Interviewer: How does a nanobody grip a largely helical surface that mixes exposed nonpolar side chains with charged ones? The target is a putative phage regulatory protein from Vibrio.

Target sequence: MTCINKTRKQLIQLIHVGKSRLGMDEDTYRTMLTNIIGVSSAKDATWQQLEQVVTHMATLGFKPARSRQYSPKSGTARSRVTDAIRALWIVMFKQGFIEDGSEYALRVWIERTCGISSAQWLKDESASKVLESLKQWHKRVMVQRLAKPALKAESYREVCRQFELTGGAL

Starting nanobody: EVQLQASGGGLVQPGGSLRLSCAASGIIVSEYPMSWYRQAPGKQREVVATIVINGFTFYQDSVEGRFTISRDMAKNTVYLQMNSLKPEDTAVYFCNAVEEGIRLIEYWGQGTQVTVSS

In silico complex, binder last:
Amino acid sequence: MTCINKTRKQLIQLIHVGKSRLGMDEDTYRTMLTNIIGVSSAKDATWQQLEQVVTHMATLGFKPARSRQYSPKSGTARSRVTDAIRALWIVMFKQGFIEDGSEYALRVWIERTCGISSAQWLKDESASKVLESLKQWHKRVMVQRLAKPALKAESYREVCRQFELTGGAL
Amino acid sequence: EVQLQASGGGLVQPGGSLRLSCAASGIIVSEYPMSWYRQAPGKQREVVATIVINGFTFYQDSVEGRFTISRDMAKNTVYLQMNSLKPEDTAVYFCNAVEEGIRLIEYWGQGTQVTVSS
Repeated sequence: MTCINKTRKQLIQLIHVGKSRLGMDEDTYRTMLTNIIGVSSAKDATWQQLEQVVTHMATLGFKPARSRQYSPKSGTARSRVTDAIRALWIVMFKQGFIEDGSEYALRVWIERTCGISSAQWLKDESASKVLESLKQWHKRVMVQRLAKPALKAESYREVCRQFELTGGAL
Repeated sequence: EVQLQASGGGLVQPGGSLRLSCAASGIIVSEYPMSWYRQAPGKQREVVATIVINGFTFYQDSVEGRFTISRDMAKNTVYLQMNSLKPEDTAVYFCNAVEEGIRLIEYWGQGTQVTVSS
């Protein structure tokens, strides 16, 4: 978690270098951001979205200076699920549903609501259950903010779509 | 006012079974994450089992396969079925509910004693 927060400015700088190296004009760059992560400025992106942009630029031929591994070597489902949990936590923080976006606050939430420790959380089966629990909480608070109780019957993905279309109405 | 009333403790032989009950008032048990904790003498309170709003359950490794958390909507009650009890399960057991939101608010019941001894 600290690495994600610490590298935000570095990721934004890397994206600007990538834009320059790939020869993207402003319109192409903004279109790329909108298509990949749904925002037109890197300053509005989450940490995970910034990493997605860097990864995409690498597929276009941008080769950033070697400082970190971006691709998981094993591609383990556990590491991707825990990264998804952290990403969703930050999204909910930026949407105003969560007061504290830190790793510590996430661990406290998991321990108090799911009854498991950090070590248990990293196990594959538990991490999947934690992610689904967080998605359901996110869905509940989005439905509440939209004041559309009929959305309770819809999928999480559909509620997310409705929430984005309204700009988080209210 | 939220109240959680834990009951069903007692003395049981190793290998025996008990069912703990946590009757709730002031909340609906399916709308809150609900947990059982235990505290053995001289030890810190620890979570044993949790049931979250969508019905997923989580267990401490030492009780998984032996304990089952469940809830009964008609009685507004959470249960802990404890099978194959061992002396190390001896503790005071507590019921807990968590109110999700910007701040986490916890509600605690009084404890019920479980003693596993030959």

Designer: It has to cover the nonpolar patches without stranding the charges. All structures here, and all effects on binding, are computed judgments rather than measurements. Numbering runs sequentially along each chain, not by an antibody scheme, and mutations are always the binder's.

Interviewer: Take V52L+I53P+E100Q. In CDR2, V52 rests on target C114 and I53 grazes target R140; in CDR3, E100 lies on target W137 and pairs with R140.

Designer: Predicted affinity is lower. A hydrogen bond replaces the salt bridge, and binder F58 loses target V130. Either may matter, and the start remains the running best.

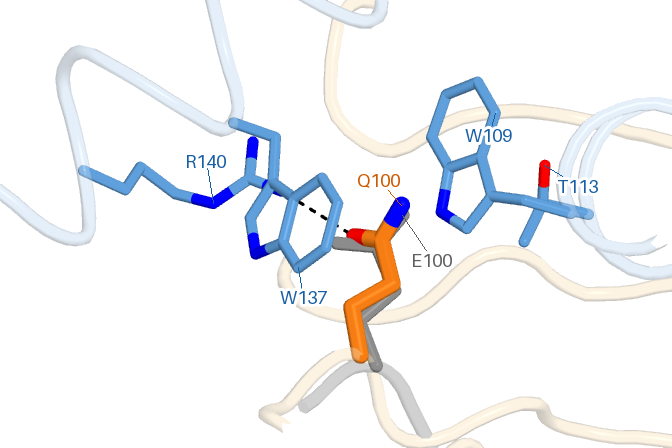
E100Q near target W137 and R140, with the old side chain gray, the new orange and the target blue. Each close-up shows one of several predicted models, with close polar atoms joined by dashes; the text follows the consensus of the predictions, so the two can differ.

Interviewer: What about V52T+I102H? I102, in CDR3, touches target E99.

Designer: Predicted affinity is about the same, so neither stays. H102 hydrogen-bonds to the backbone of target G96, while T52 only brushes the target. Gains and losses may cancel.

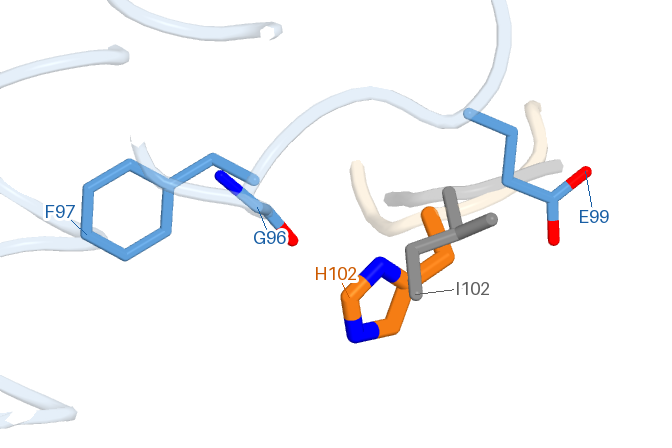
I102H beside target G96, F97 and E99.

Interviewer: And F56I+G101S? F56, in CDR2, lies against target K129 and E132; G101, in CDR3, skims target W137.

Designer: Predicted affinity is higher, making this the running best. Both positions keep the same partners, so the contacts don't explain the gain.

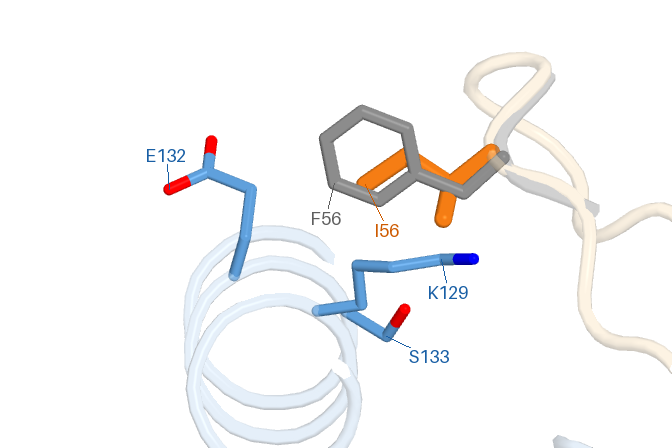
F56I with target K129, E132 and S133.

Interviewer: I53 now leans on target R140. How does I53W fare?

Designer: Predicted affinity is much lower. Tryptophan reaches target W137 as well, but its bulk probably fits poorly. I53 stays.

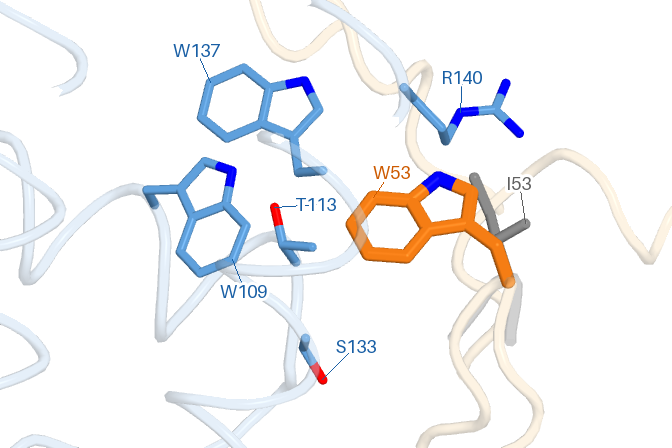
I53W near target W137 and R140.

Interviewer: Consider T50I+V52I+S101N. CDR2's T50 and V52 both meet target C114, and S101 grazes target W137.

Designer: Predicted affinity drops sharply, with no reliable docking. Two larger side chains may crowd C114, though no mutation is isolated.

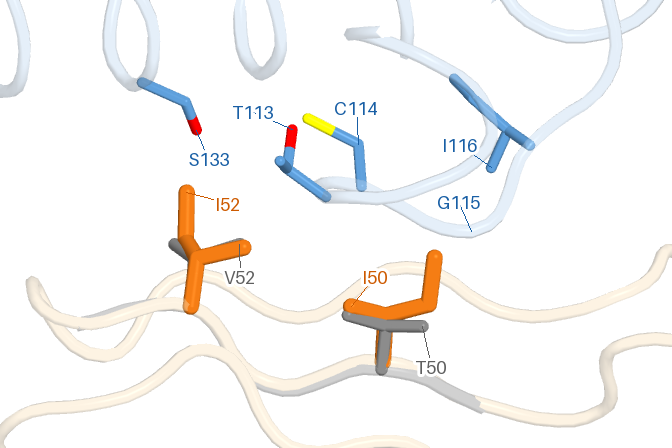
T50I+V52I overlaid on the earlier pose, around target T113, C114 and G115.

Interviewer: What of N54F+E100Q? N54, in CDR2, touches target Q136, and E100 pairs with target R140.

Designer: This candidate has far lower predicted affinity. F54 still meets Q136, but Q100 offers hydrogen bonds in place of the ion pair, and binder I53 loses R140. Weaker engagement of that arginine could be responsible.

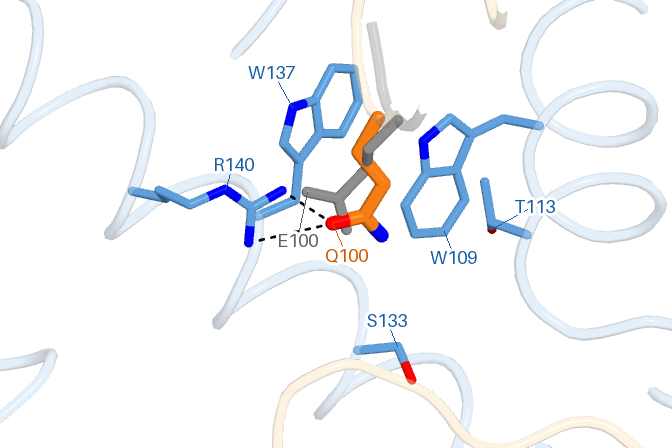
E100Q facing target W137 and R140.

Interviewer: Then V52L+E100Q+L104I? Besides the C114 and R140 contacts, this involves CDR3's L104, which lies on target W109 and R112.

Designer: Predicted affinity is again much lower, and the pose is uncertain. The missing charge is a suspect, but three mutations share the blame.

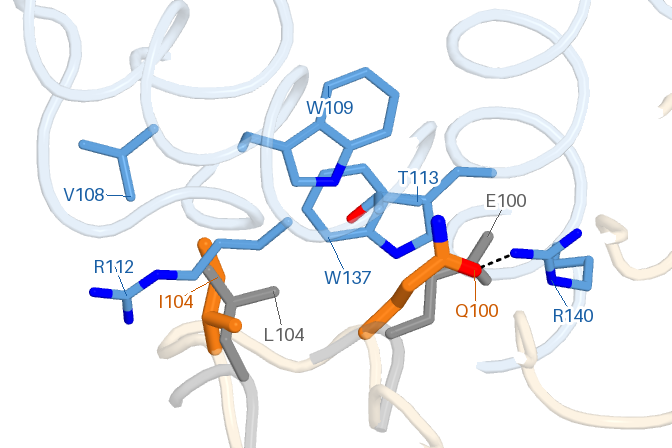
E100Q+L104I among target W109, R112, W137 and R140.

Interviewer: How about F58V+Y59F in CDR2? F58 nestles among target C114, I116, K129 and V130, while Y59 skims target Q120.

Designer: Predicted affinity falls steeply, leaving no dependable pose. Valine probably cannot cover the patch that the ring spans.

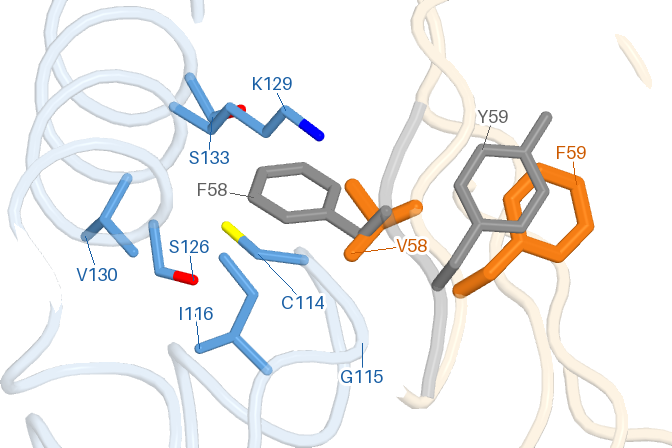
F58V+Y59F near target C114, I116, K129 and V130.

Interviewer: And E100L alone, at the residue contacting target W137 and R140?

Designer: Far lower predicted affinity, without a convincing complex. Leucine could lie against tryptophan but cannot pair with arginine. Together with the glutamine candidates, this suggests the charge matters.

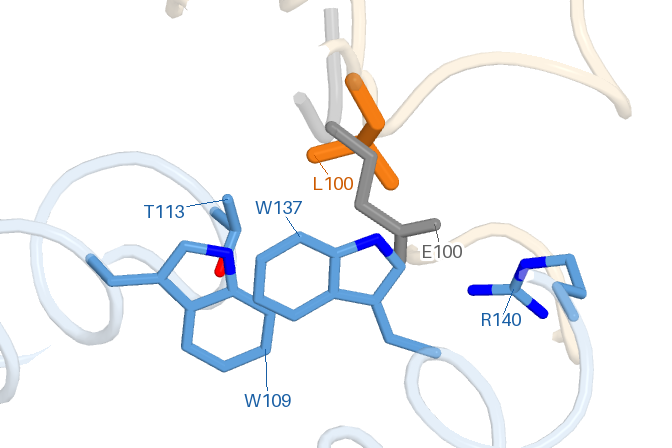
E100L overlaid on the earlier pose, beside target W137 and R140.

Interviewer: What does T50H do, where threonine meets target C114?

Designer: It greatly lowers predicted affinity, and the binder finds no clear placement. There is probably too little room for a ring.

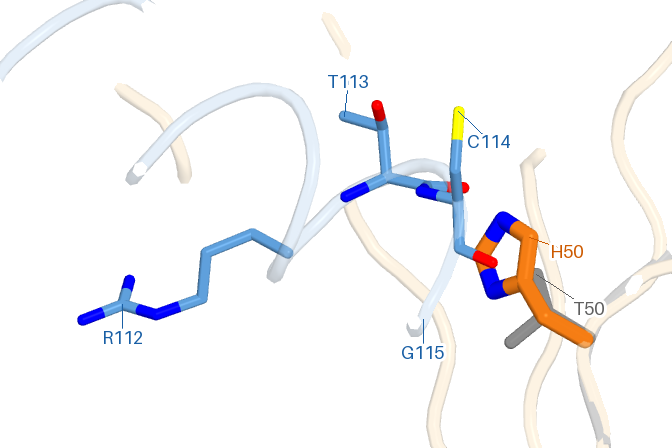
T50H overlaid on the earlier pose, near target C114 and G115.

Interviewer: Take L104M+E106V. L104 covers target W109 and R112, and CDR3's E106 forms a salt bridge with R112.

Designer: Predicted affinity is essentially unchanged, so the running best stands. M104 keeps both partners and adds a backbone hydrogen bond to R112, which V106 scarcely reaches. That salt bridge seems dispensable, unless methionine compensates.

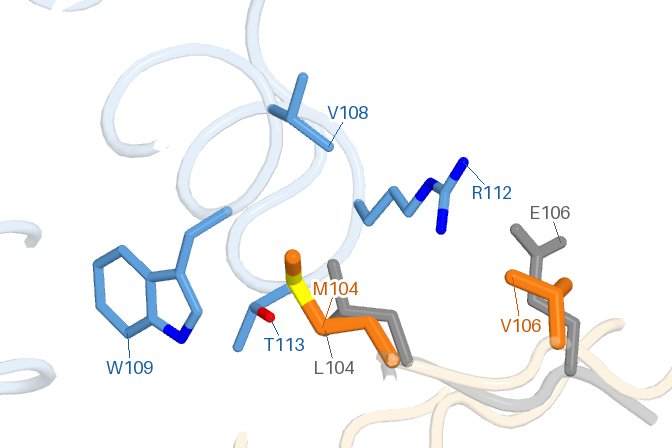
L104M+E106V beside target W109 and R112.

Interviewer: What happens with V52A, trimming the valine on target C114?

Designer: Predicted affinity is much lower. Alanine only grazes target S133, and binder F58 loses target V130, although binder D61 gains a hydrogen bond to target Q120. Valine's branches may support the surrounding packing.

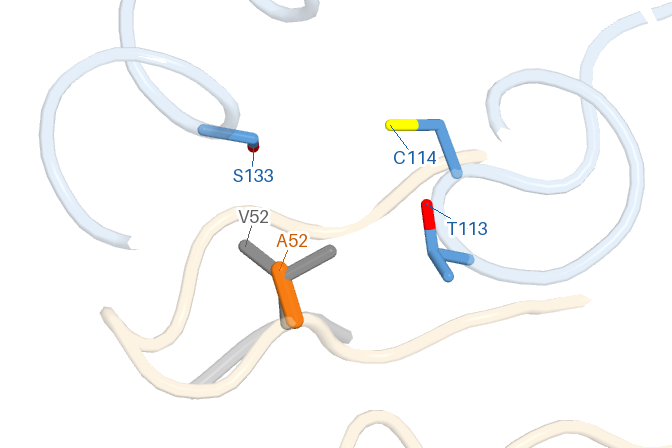
V52A with target T113, C114 and S133.

Interviewer: And N54S+F58Y+S101P? N54 touches target Q136, F58 covers the patch around target I116, and S101 skims target W137.

Designer: Predicted affinity plunges, and no pose is trustworthy. Tyrosine's hydroxyl may suit that patch poorly, or proline may distort CDR3.

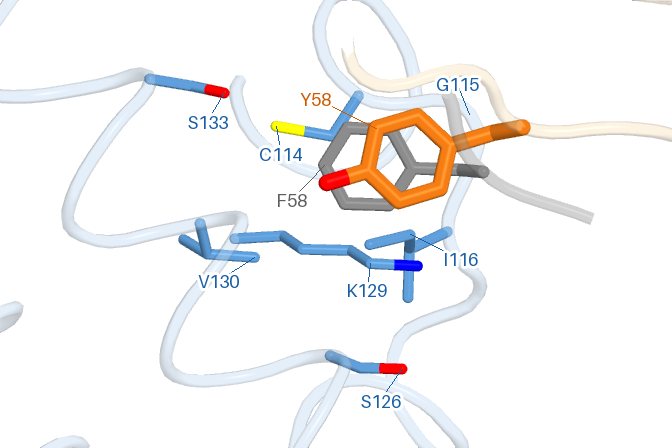
F58Y among target C114, I116, K129 and V130.

Interviewer: How does T50S+I56W compare? T50 meets target C114, and I56 meets target K129 and E132.

Designer: Its predicted affinity is far lower. Both keep their partners, and S50 hydrogen-bonds to the backbone of target G115. However, binder N54, F58 and L104 lose target Q136, V130 and W109 respectively, suggesting an unfavorable shift across the interface.

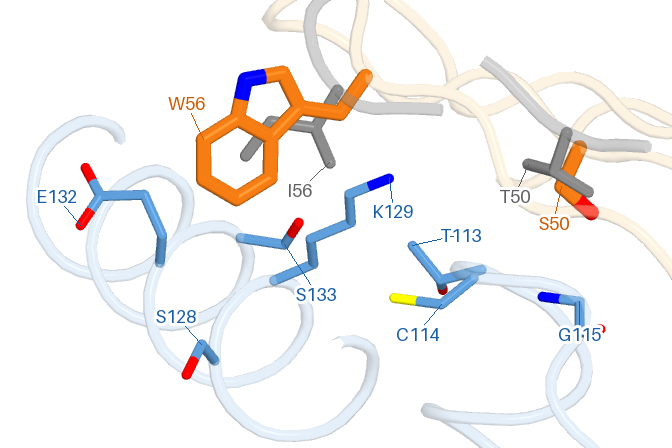
T50S+I56W near target C114, G115, K129 and E132.

Interviewer: What about I102H by itself? I102 currently rests on target I98 and E99.

Designer: Predicted affinity is higher, and this becomes the running best. Histidine stays against target E99 and hydrogen-bonds to it, which isoleucine's side chain cannot do. Earlier, V52T or the different background may have masked the benefit.

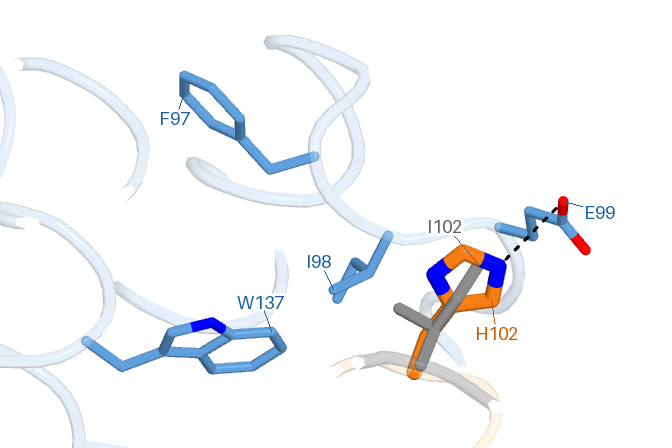
I102H beside target I98 and E99.

Interviewer: And F58S, replacing the ring on target C114, I116, K129 and V130?

Designer: Predicted affinity is much lower, with no credible pose. A small polar side chain presumably leaves that nonpolar surface uncovered.

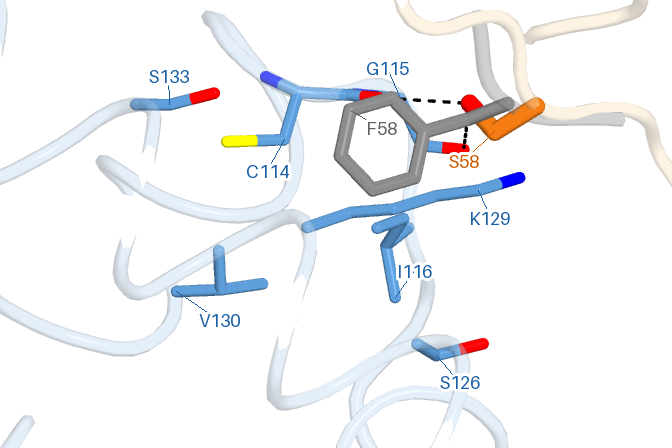
F58S facing target C114, I116, K129 and V130.

Interviewer: Consider F58W+Y59H+E106Q. F58 covers that same patch, Y59 brushes target Q120, and E106 pairs with target R112.

Designer: Predicted affinity ends up far lower, and the docking is unresolved. Tryptophan may be too large, though its companions could contribute.

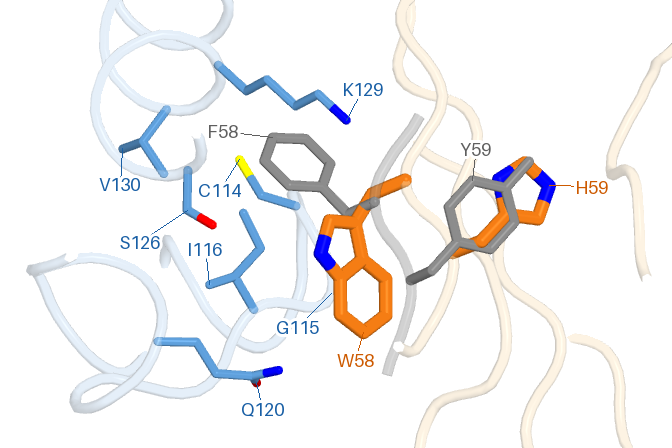
F58W+Y59H near target C114, I116, Q120 and V130.

Interviewer: What about V52T+E99Q+S101N? V52 now only grazes target T113, C114 and S133. The binder's own E99, in CDR3, has no lasting contact, and S101 skims target W109 and W137.

Designer: Predicted affinity is higher, so all three join the running best. Their own contacts hardly change, but binder V98 gains target T113. The loops may settle better, though no single mutation can take credit.

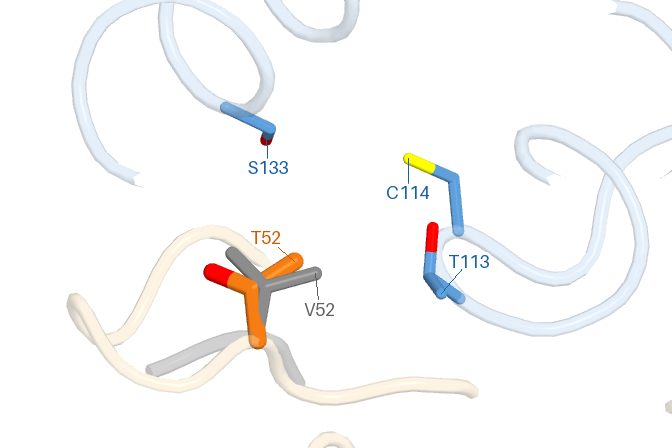
V52T beside target T113, C114 and S133.

Interviewer: Which design is best overall?

Designer: That one, carrying V52T+F56I+E99Q+G101N+I102H relative to the start. Its predicted affinity is far higher, and its modelled interface is confident.

Final nanobody: EVQLQASGGGLVQPGGSLRLSCAASGIIVSEYPMSWYRQAPGKQREVVATITINGITFYQDSVEGRFTISRDMAKNTVYLQMNSLKPEDTAVYFCNAVQENHRLIEYWGQGTQVTVSS

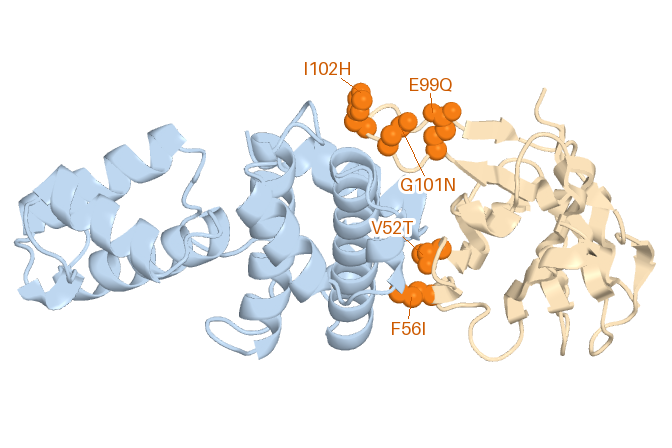
The final complex, with the target pale blue, the binder pale orange and the changed side chains as orange spheres.

Interviewer: So what does this target want from a binder?

Designer: The predictions favor phenylalanine at binder 58, over target C114, I116, K129 and V130, and glutamate at binder 100, against target W137 and R140. Around target T113 and C114 they favor compact, branched residues: threonine at binder 50, and threonine or valine at 52. Histidine at binder 102 suits target E99.

Isoleucines at binder 53 and 56 lie along the target's charged side chains, and leucine or methionine at 104 covers target W109 and R112. The salt bridge from binder 106 looks more negotiable.

The predictions argue against neutralizing binder 100, replacing F58, shrinking 52 to alanine, or adding bulk at 50 and 53. Larger residues at 52 and tryptophan at 56 also look unfavorable, though they appear only alongside other mutations.